# What a pterin dehydratase asks of a nanobody

## The starting design and how it sits

The target is a putative pterin-4-alpha-carbinolamine dehydratase from Betaproteobacteria. Enzymes of this family help recycle the pterin cofactor used by aromatic amino acid hydroxylases.

Target sequence: MAQDTQTNTSAAPPRTALSATQLIANLAKVEGWKLHGDGADIAIEKTYHFDNFLKTMSFVNAVAYLAEQQDHHPELLVTYGTCSVRFNTHDVQGVSRSDFECAALVDALAQR

The binder is a nanobody, a single antibody domain that reaches its target mainly through three loops, CDR1, CDR2 and CDR3. Residues are numbered sequentially along each chain.

Starting nanobody: EVQLVESGGGLVQPGGSLRLSCVGSGRLSDYLLMGWYRQAPGQEPEFLARILLSGSTVYADSVKGRFTISRDLAKSTVYLQMDYLKPEDTAVYYCNALPRATLKLAWGQGTQVTVSS

A model of the two together, with the target as the first chain:
Amino acid sequence: MAQDTQTNTSAAPPRTALSATQLIANLAKVEGWKLHGDGADIAIEKTYHFDNFLKTMSFVNAVAYLAEQQDHHPELLVTYGTCSVRFNTHDVQGVSRSDFECAALVDALAQR
Amino acid sequence: EVQLVESGGGLVQPGGSLRLSCVGSGRLSDYLLMGWYRQAPGQEPEFLARILLSGSTVYADSVKGRFTISRDLAKSTVYLQMDYLKPEDTAVYYCNALPRATLKLAWGQGTQVTVSS
């Protein structure tokens, strides 16, 4: 019953690109995430730091699994000790609420 | 397999207080994140608050200063203390959690809160 009210993909209608005012308000809810890019390529991004490549890749794999569960996938840029996670919503050519919801979940992974 | 059960909803007068509880089927340390949302009829779900395993909290601006999320690890329970309730707070309140093992958000069935004279 409650499940129907929580999914982005069920009866819920369209995701829409958030306005500049909405972006600022939502950025306040996800510490350390910042705007990246412009126009249709605008995104939110955060870079996470790790002591070594194995810990970095452990995080990367957890993010991949989480993204599959959410059916919403980021761009990832991985180095020896960093992973930059970038979300946007291509079909609305902008950033949507889904991007911020996923950002919050990724933050939870980083603190495990 | 994760089960979340909300309780503590009910009818309350404007200006009143309620404390909602969300009991999880495992230990709270099994969850990376727990949070509260609400949904009024005909409205999209609204984020209210979340608490991370680290203890860090985030609140929506609409409830900051009136609502407080907390947890009791021994009881596997997350709370939402709601003070100075207004008619606009009337909604079904849901808790959710992100289990470490599955990374699939789990939701409770909800508890009704009605703020009315």

Every structure and every verdict on binding here was computed; none was measured at the bench.

In the starting model, the nanobody lay across a largely helical surface. Leu32 and Leu33 of CDR1 and Leu52 of CDR2 gathered around the target's Ala108. Leu103 of CDR3 sat among the target's Ala62, Tyr65, Leu66 and Leu109. Polar contacts framed this greasy center: the binder's Glu44 formed a salt bridge with the target's Arg97, Arg50 hydrogen-bonded to the backbone of Lys29, and Ser54 hydrogen-bonded to Gln111. Each mutant below was compared with the best design so far, beginning with this one.

## CDR3 over the target's helices

The first mutant carried two mutations, V58Q in CDR2 and L105S in CDR3. Val58 had rested against the target's Lys29, and the binder's Leu105 against the target's own Leu105. Together, V58Q and L105S are predicted to impair binding, and by a wide margin. The model gave no reliable placement for either new side chain. Both mutations swapped a greasy side chain for a polar one, which may have cost nonpolar contact, but the pair can't be separated. The starting design stayed the best.

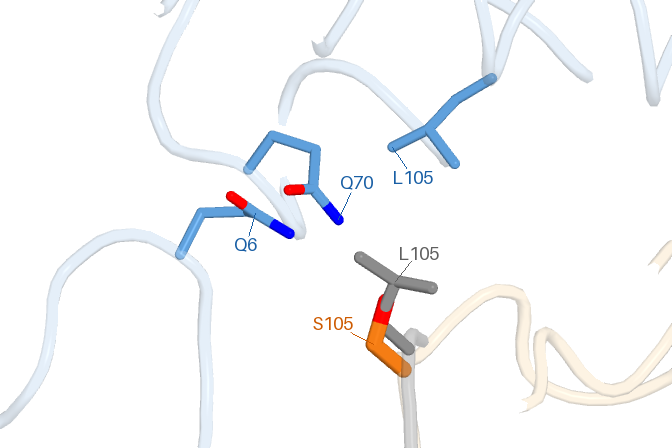
The L105S mutation up close, with the old side chain in gray, the new one in orange and the target's Gln6, Gln70 and Leu105 in blue. Here and below, any dashes link polar atoms that lie close in one sampled model; some don't hold up in repeat predictions, and the text doesn't count them.

The next mutation was L103S, at the CDR3 leucine that touched the target's Ala62, Tyr65, Leu66 and Leu109. Quick pass on L103S: it seems to hurt binding badly, as far as the prediction goes. No dependable new contacts could be read. Serine is smaller and polar, so it likely could not fill a spot lined mostly by nonpolar side chains. The best design was unchanged.

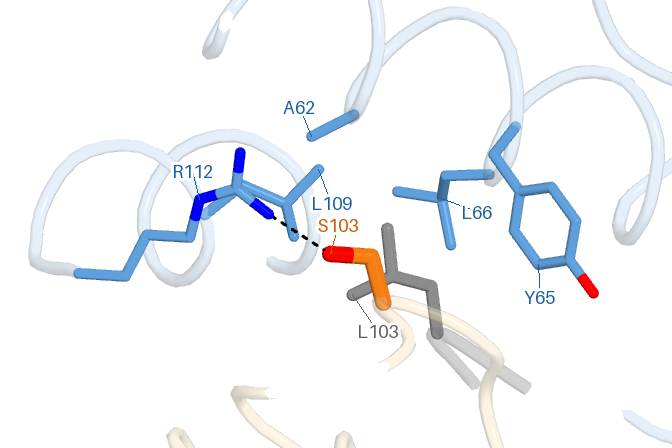
The L103S mutation, shown with the target's Ala62, Tyr65, Leu66, Leu109 and Arg112.

## CDR1 and CDR2 around Ala108

L33F came next, in CDR1, where Leu33 had pressed against the target's Ala108. According to the prediction, the L33F variant binds the target far worse than the best design so far, which therefore stood. Its position at the interface could not be modelled with confidence. Phenylalanine is just as greasy but bulkier, so a lack of room is the likelier problem.

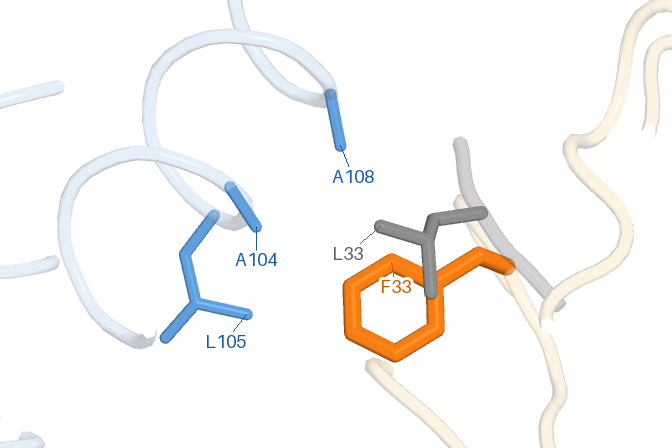
The L33F mutation, shown with the target's Ala104, Leu105 and Ala108.

In CDR2, R50E replaced an arginine whose side chain hydrogen-bonded to the backbone of the target's Lys29 and also lay against Ala104. This CDR2 mutation in the binder is predicted to weaken binding to the target severely, and it was not kept. The model offered no trustworthy contacts for Glu50. Glutamate is shorter and oppositely charged, so it probably could not take over arginine's hydrogen bond.

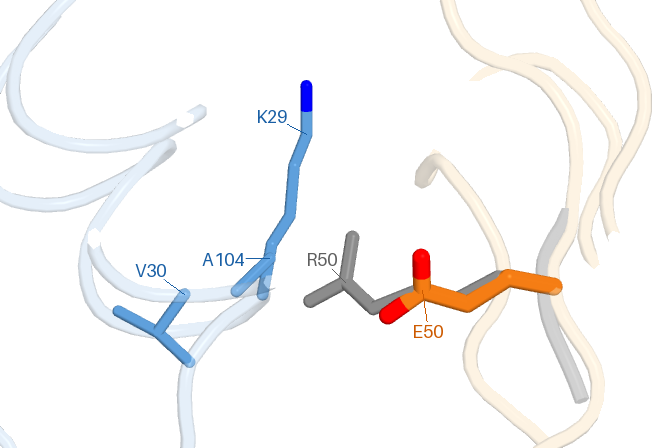
The R50E mutation, with the variant laid onto the earlier design's pose and the target's Lys29, Val30 and Ala104 drawn.

L32Y returned to CDR1, where Leu32 had touched the target's Ala108, Leu109 and Arg112. The mutation is predicted to impair binding, by a clear but not extreme amount, so the best design remained in place. Tyr32 kept Ala108 and Leu109, and its backbone gained a hydrogen bond to Gln111, as did the backbone of Ser54. Contact with Arg112 was gone, and so was Arg50's packing against Ala104. Those losses may outweigh the gains, though the contacts alone don't settle it.

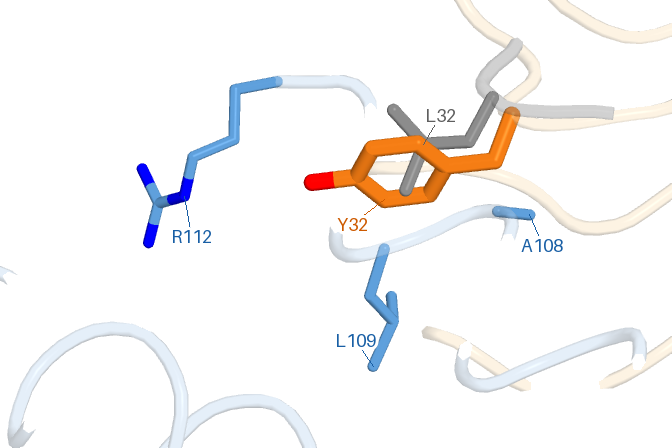
The L32Y mutation, shown with the target's Ala108, Leu109 and Arg112.

S54L changed a small CDR2 residue whose side chain hydrogen-bonded to the target's Gln111. Quick pass on S54L: by the model's reckoning, it seems to hurt binding a great deal. The best design stayed as it was, and Leu54 had no placement worth interpreting. A leucine side chain can't form a hydrogen bond, which probably left polar Gln111 without its partner.

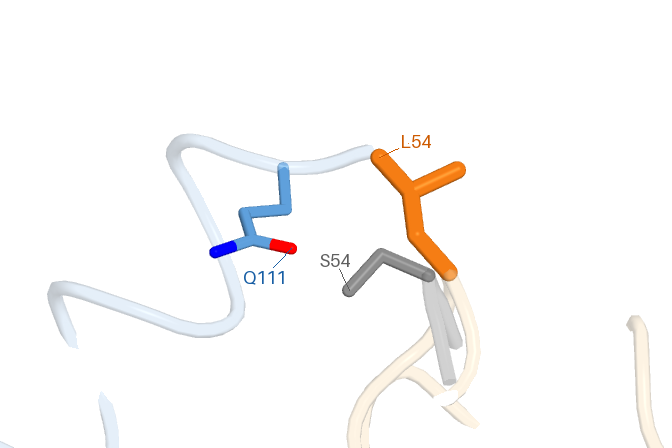
The S54L mutation, with the variant laid onto the earlier design's pose and the target's Gln111 drawn.

## The outer part of CDR2

The next mutant paired S56K with T57I. Ser56 had made only slight contact with the target's Gln111, and Thr57 had no steady contact with the target. According to the prediction, the variant with S56K and T57I binds the target better than the best design so far, and it took over that role. Lys56 formed a salt bridge with the target's Glu31, while Ile57 still touched nothing steadily. The pose also shifted: Leu103 gained a backbone hydrogen bond to Gln70 and lost its contact with Ala62. The pairing of opposite charges is a plausible reason, but the two mutations were never tested apart.

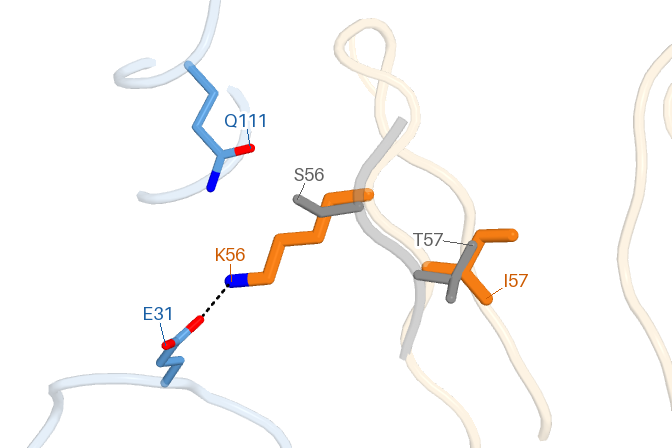
The S56K and T57I mutations, shown with the target's Glu31 and Gln111.

## CDR3 and CDR1 revisited

Two mutations in CDR3 followed, L98I and L103M. Leu98 had packed against the target's Leu66 and Leu105. Leu103 had touched Tyr65, Leu66 and Leu109, with its backbone hydrogen-bonded to Gln70. This CDR3 pair in the binder is expected to weaken binding to the target greatly, so neither mutation was carried forward. No firm contacts could be assigned to the new residues. Both replacements are nonpolar, so the fault may lie in shape rather than polarity, and which mutation did the harm is unknown.

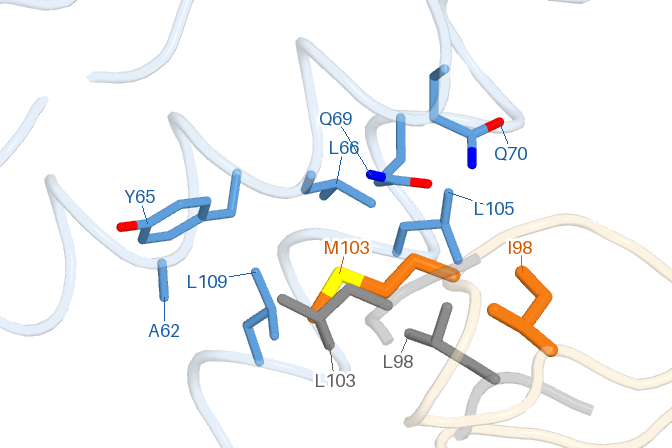
The L103M and L98I mutations, shown with the target's Ala62, Tyr65, Leu66, Gln69, Gln70, Leu105 and Leu109.

L32G tested CDR1 again. In the best design so far, Leu32 lay against the target's Ala108 and Leu109. The mutation is predicted to impair binding, and the previous best was retained. The pose shifted, and Gly32 was left with only a glancing contact with Ala108. Glycine has no side chain to offer, which likely explains the lost packing.

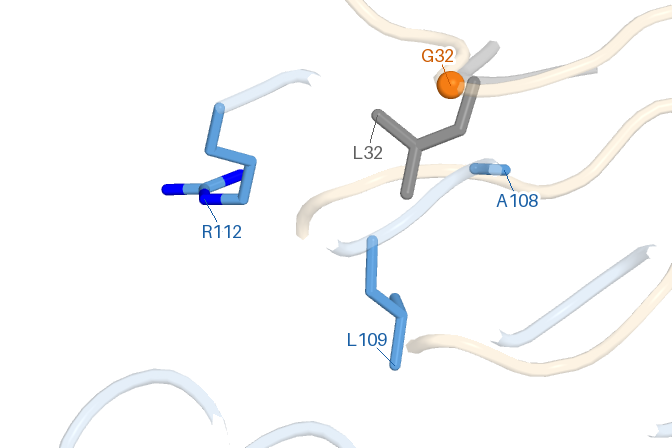
The L32G mutation, shown with the target's Ala108, Leu109 and Arg112.

Another double mutant joined V58E in CDR2 to K104L in CDR3. Val58 had rested on the target's Lys29. Lys104 had packed against Gln69, and its side chain hydrogen-bonded to that residue's backbone. Quick pass on V58E with K104L: the pair seems to hurt binding heavily, according to the model, and was dropped. Neither new residue could be placed with confidence. Leucine can't replace lysine's hydrogen bond, which may be part of the cause, but the role of V58E remains unclear.

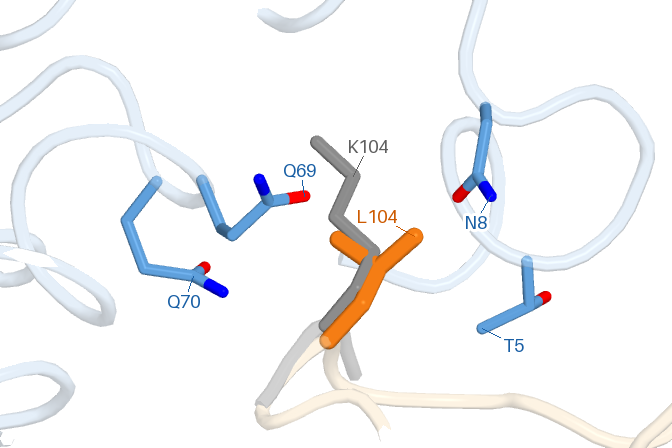
The K104L mutation, shown with the target's Thr5, Asn8, Gln69 and Gln70.

At Leu33, still packed against the target's Ala108, the mutation was L33I. According to the prediction, the L33I variant binds the target worse than the best design so far, which kept its place. Ile33 still touched Ala108, but nearby Leu52 no longer did. Isoleucine is as greasy as leucine but branches differently, so a small change in shape may have disturbed the packing.

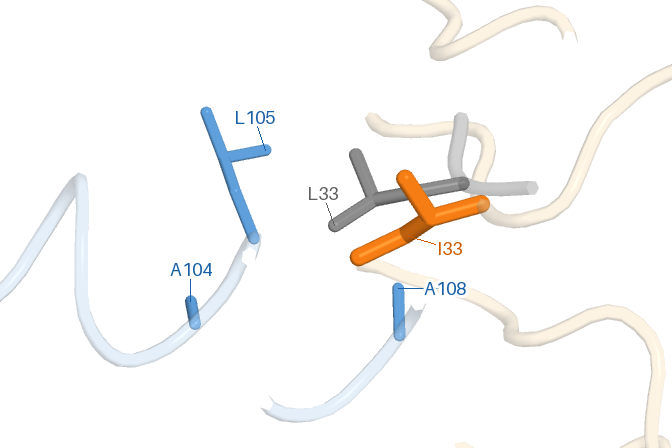
The L33I mutation, shown with the target's Ala104, Leu105 and Ala108.

L103D then changed the CDR3 leucine that touched the target's Tyr65, Leu66 and Leu109 and hydrogen-bonded through its backbone to Gln70. This CDR3 mutation in the binder is predicted to weaken binding to the target drastically, and it was set aside. The contacts of Asp103 could not be modelled reliably. A negative charge is likely a poor match for such a greasy spot.

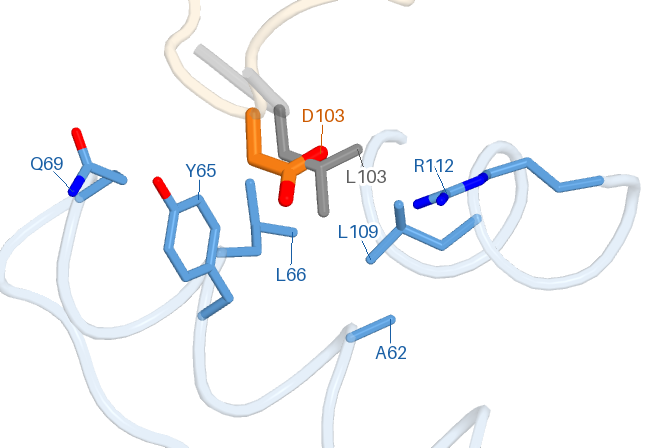
The L103D mutation, shown with the target's Ala62, Tyr65, Leu66, Gln69, Leu109 and Arg112.

## CDR2 from Arg50 to Tyr59

S54N revisited the serine whose side chain hydrogen-bonded to the target's Gln111. The mutation is predicted to improve binding, and its design became the new best. Asn54 packed against Gln111 and hydrogen-bonded to it through its backbone, and the backbones of Leu32 and Leu53 gained hydrogen bonds to the same residue. Asparagine is polar like serine but larger, which may give Gln111 more to rest against.

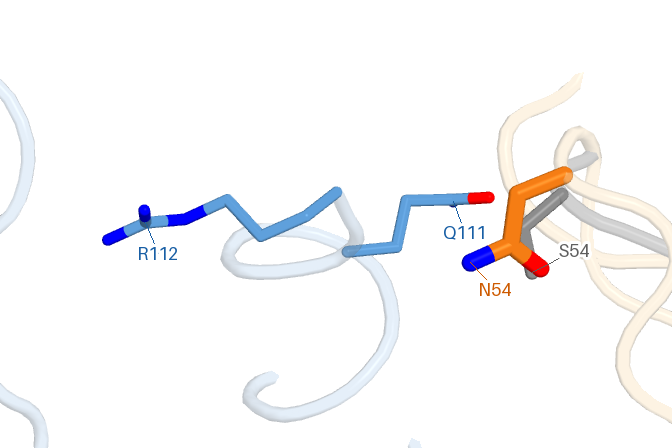
The S54N mutation, shown with the target's Gln111 and Arg112.

L52Y came next, replacing a leucine that packed against the target's Ala108 and Gln111. Quick pass on L52Y: it seems to help binding, in the model's view, and it was carried forward as the best design so far. The side chain of Tyr52 hydrogen-bonded to the backbone of Ala104 and packed against Asp107 and Ala108. Tyrosine combines a broad aromatic ring with a polar hydroxyl, so it could plausibly do both jobs.

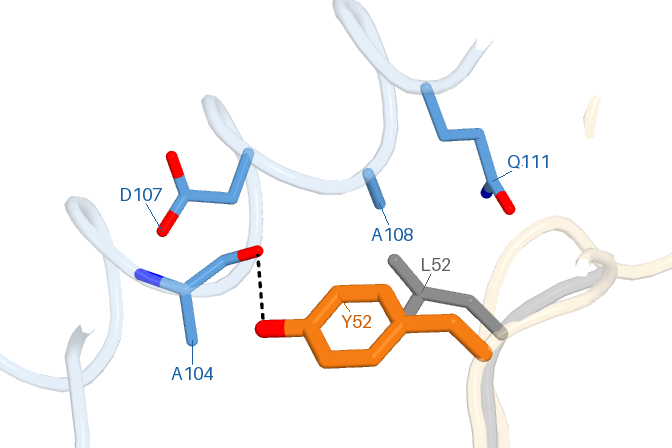
The L52Y mutation, shown with the target's Ala104, Asp107, Ala108 and Gln111.

Y59F removed a hydroxyl from a CDR2 tyrosine that had no steady contact with the target. According to the prediction, the Y59F variant binds the target about as well as the best design so far, which was left unchanged. Phe59 had no steady contact either, so the hydroxyl probably plays little part in the predicted binding.

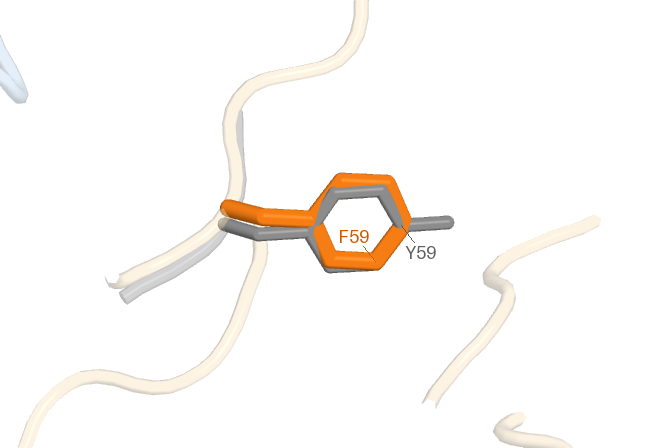
The Y59F mutation, with no target residue close enough to be drawn.

R50L returned to the arginine that hydrogen-bonded to the backbone of the target's Lys29 and packed against Ala104. This CDR2 mutation in the binder is predicted to weaken binding to the target severely, and it was not adopted. The pose shifted, and Leu50 just grazed Ala104. Leucine can't make arginine's hydrogen bond, which is the likeliest loss.

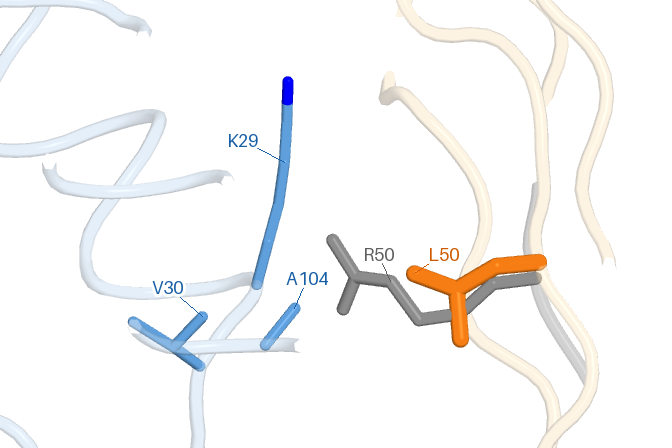
The R50L mutation, shown with the target's Lys29, Val30 and Ala104.

## The final design

The overall best was the design that had gathered S56K, T57I, S54N and L52Y. It is predicted to bind far better than the starting nanobody, and its interface was modelled with confidence.

Final nanobody: EVQLVESGGGLVQPGGSLRLSCVGSGRLSDYLLMGWYRQAPGQEPEFLARIYLNGKIVYADSVKGRFTISRDLAKSTVYLQMDYLKPEDTAVYYCNALPRATLKLAWGQGTQVTVSS

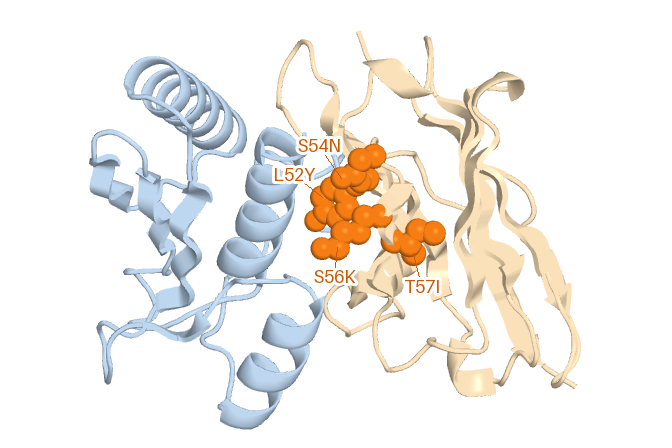
The whole final complex, with the target in pale blue, the binder in pale orange and the side chains that differ from the start as orange spheres.

## What this target wants from a binder

The predictions favor a greasy center with well-placed polar contacts around it. Leucine at 103 suits the nonpolar patch formed by the target's Tyr65, Leu66 and Leu109: serine and aspartate each did badly there, and so did methionine, though only alongside L98I. Around Ala108, leucine was the best residue tried at both 32 and 33. Position 33 seems sensitive to shape, since even isoleucine cost something.

CDR2 supplies much of the polar contact. Arginine at 50 looks hard to replace, because neither glutamate nor leucine could stand in for it beside Lys29 and Ala104. Position 54, facing Gln111, favors a small polar side chain, with asparagine ahead of serine and leucine far behind. Tyrosine at 52 is favored over leucine. Lysine at 56 faces Glu31 with a fitting charge, though its benefit can't be separated from that of T57I.

Some positions remain open. Changes at 58, 98, 104 and 105 were tried only in combination, so keeping the original residues there is the cautious choice. Glu44 and Phe47 touch the target but were never varied. Tyr59 appears to tolerate phenylalanine. Above all, the predictions advise against putting polar or charged groups into the greasy center, and against giving up the hydrogen bonds at its edge.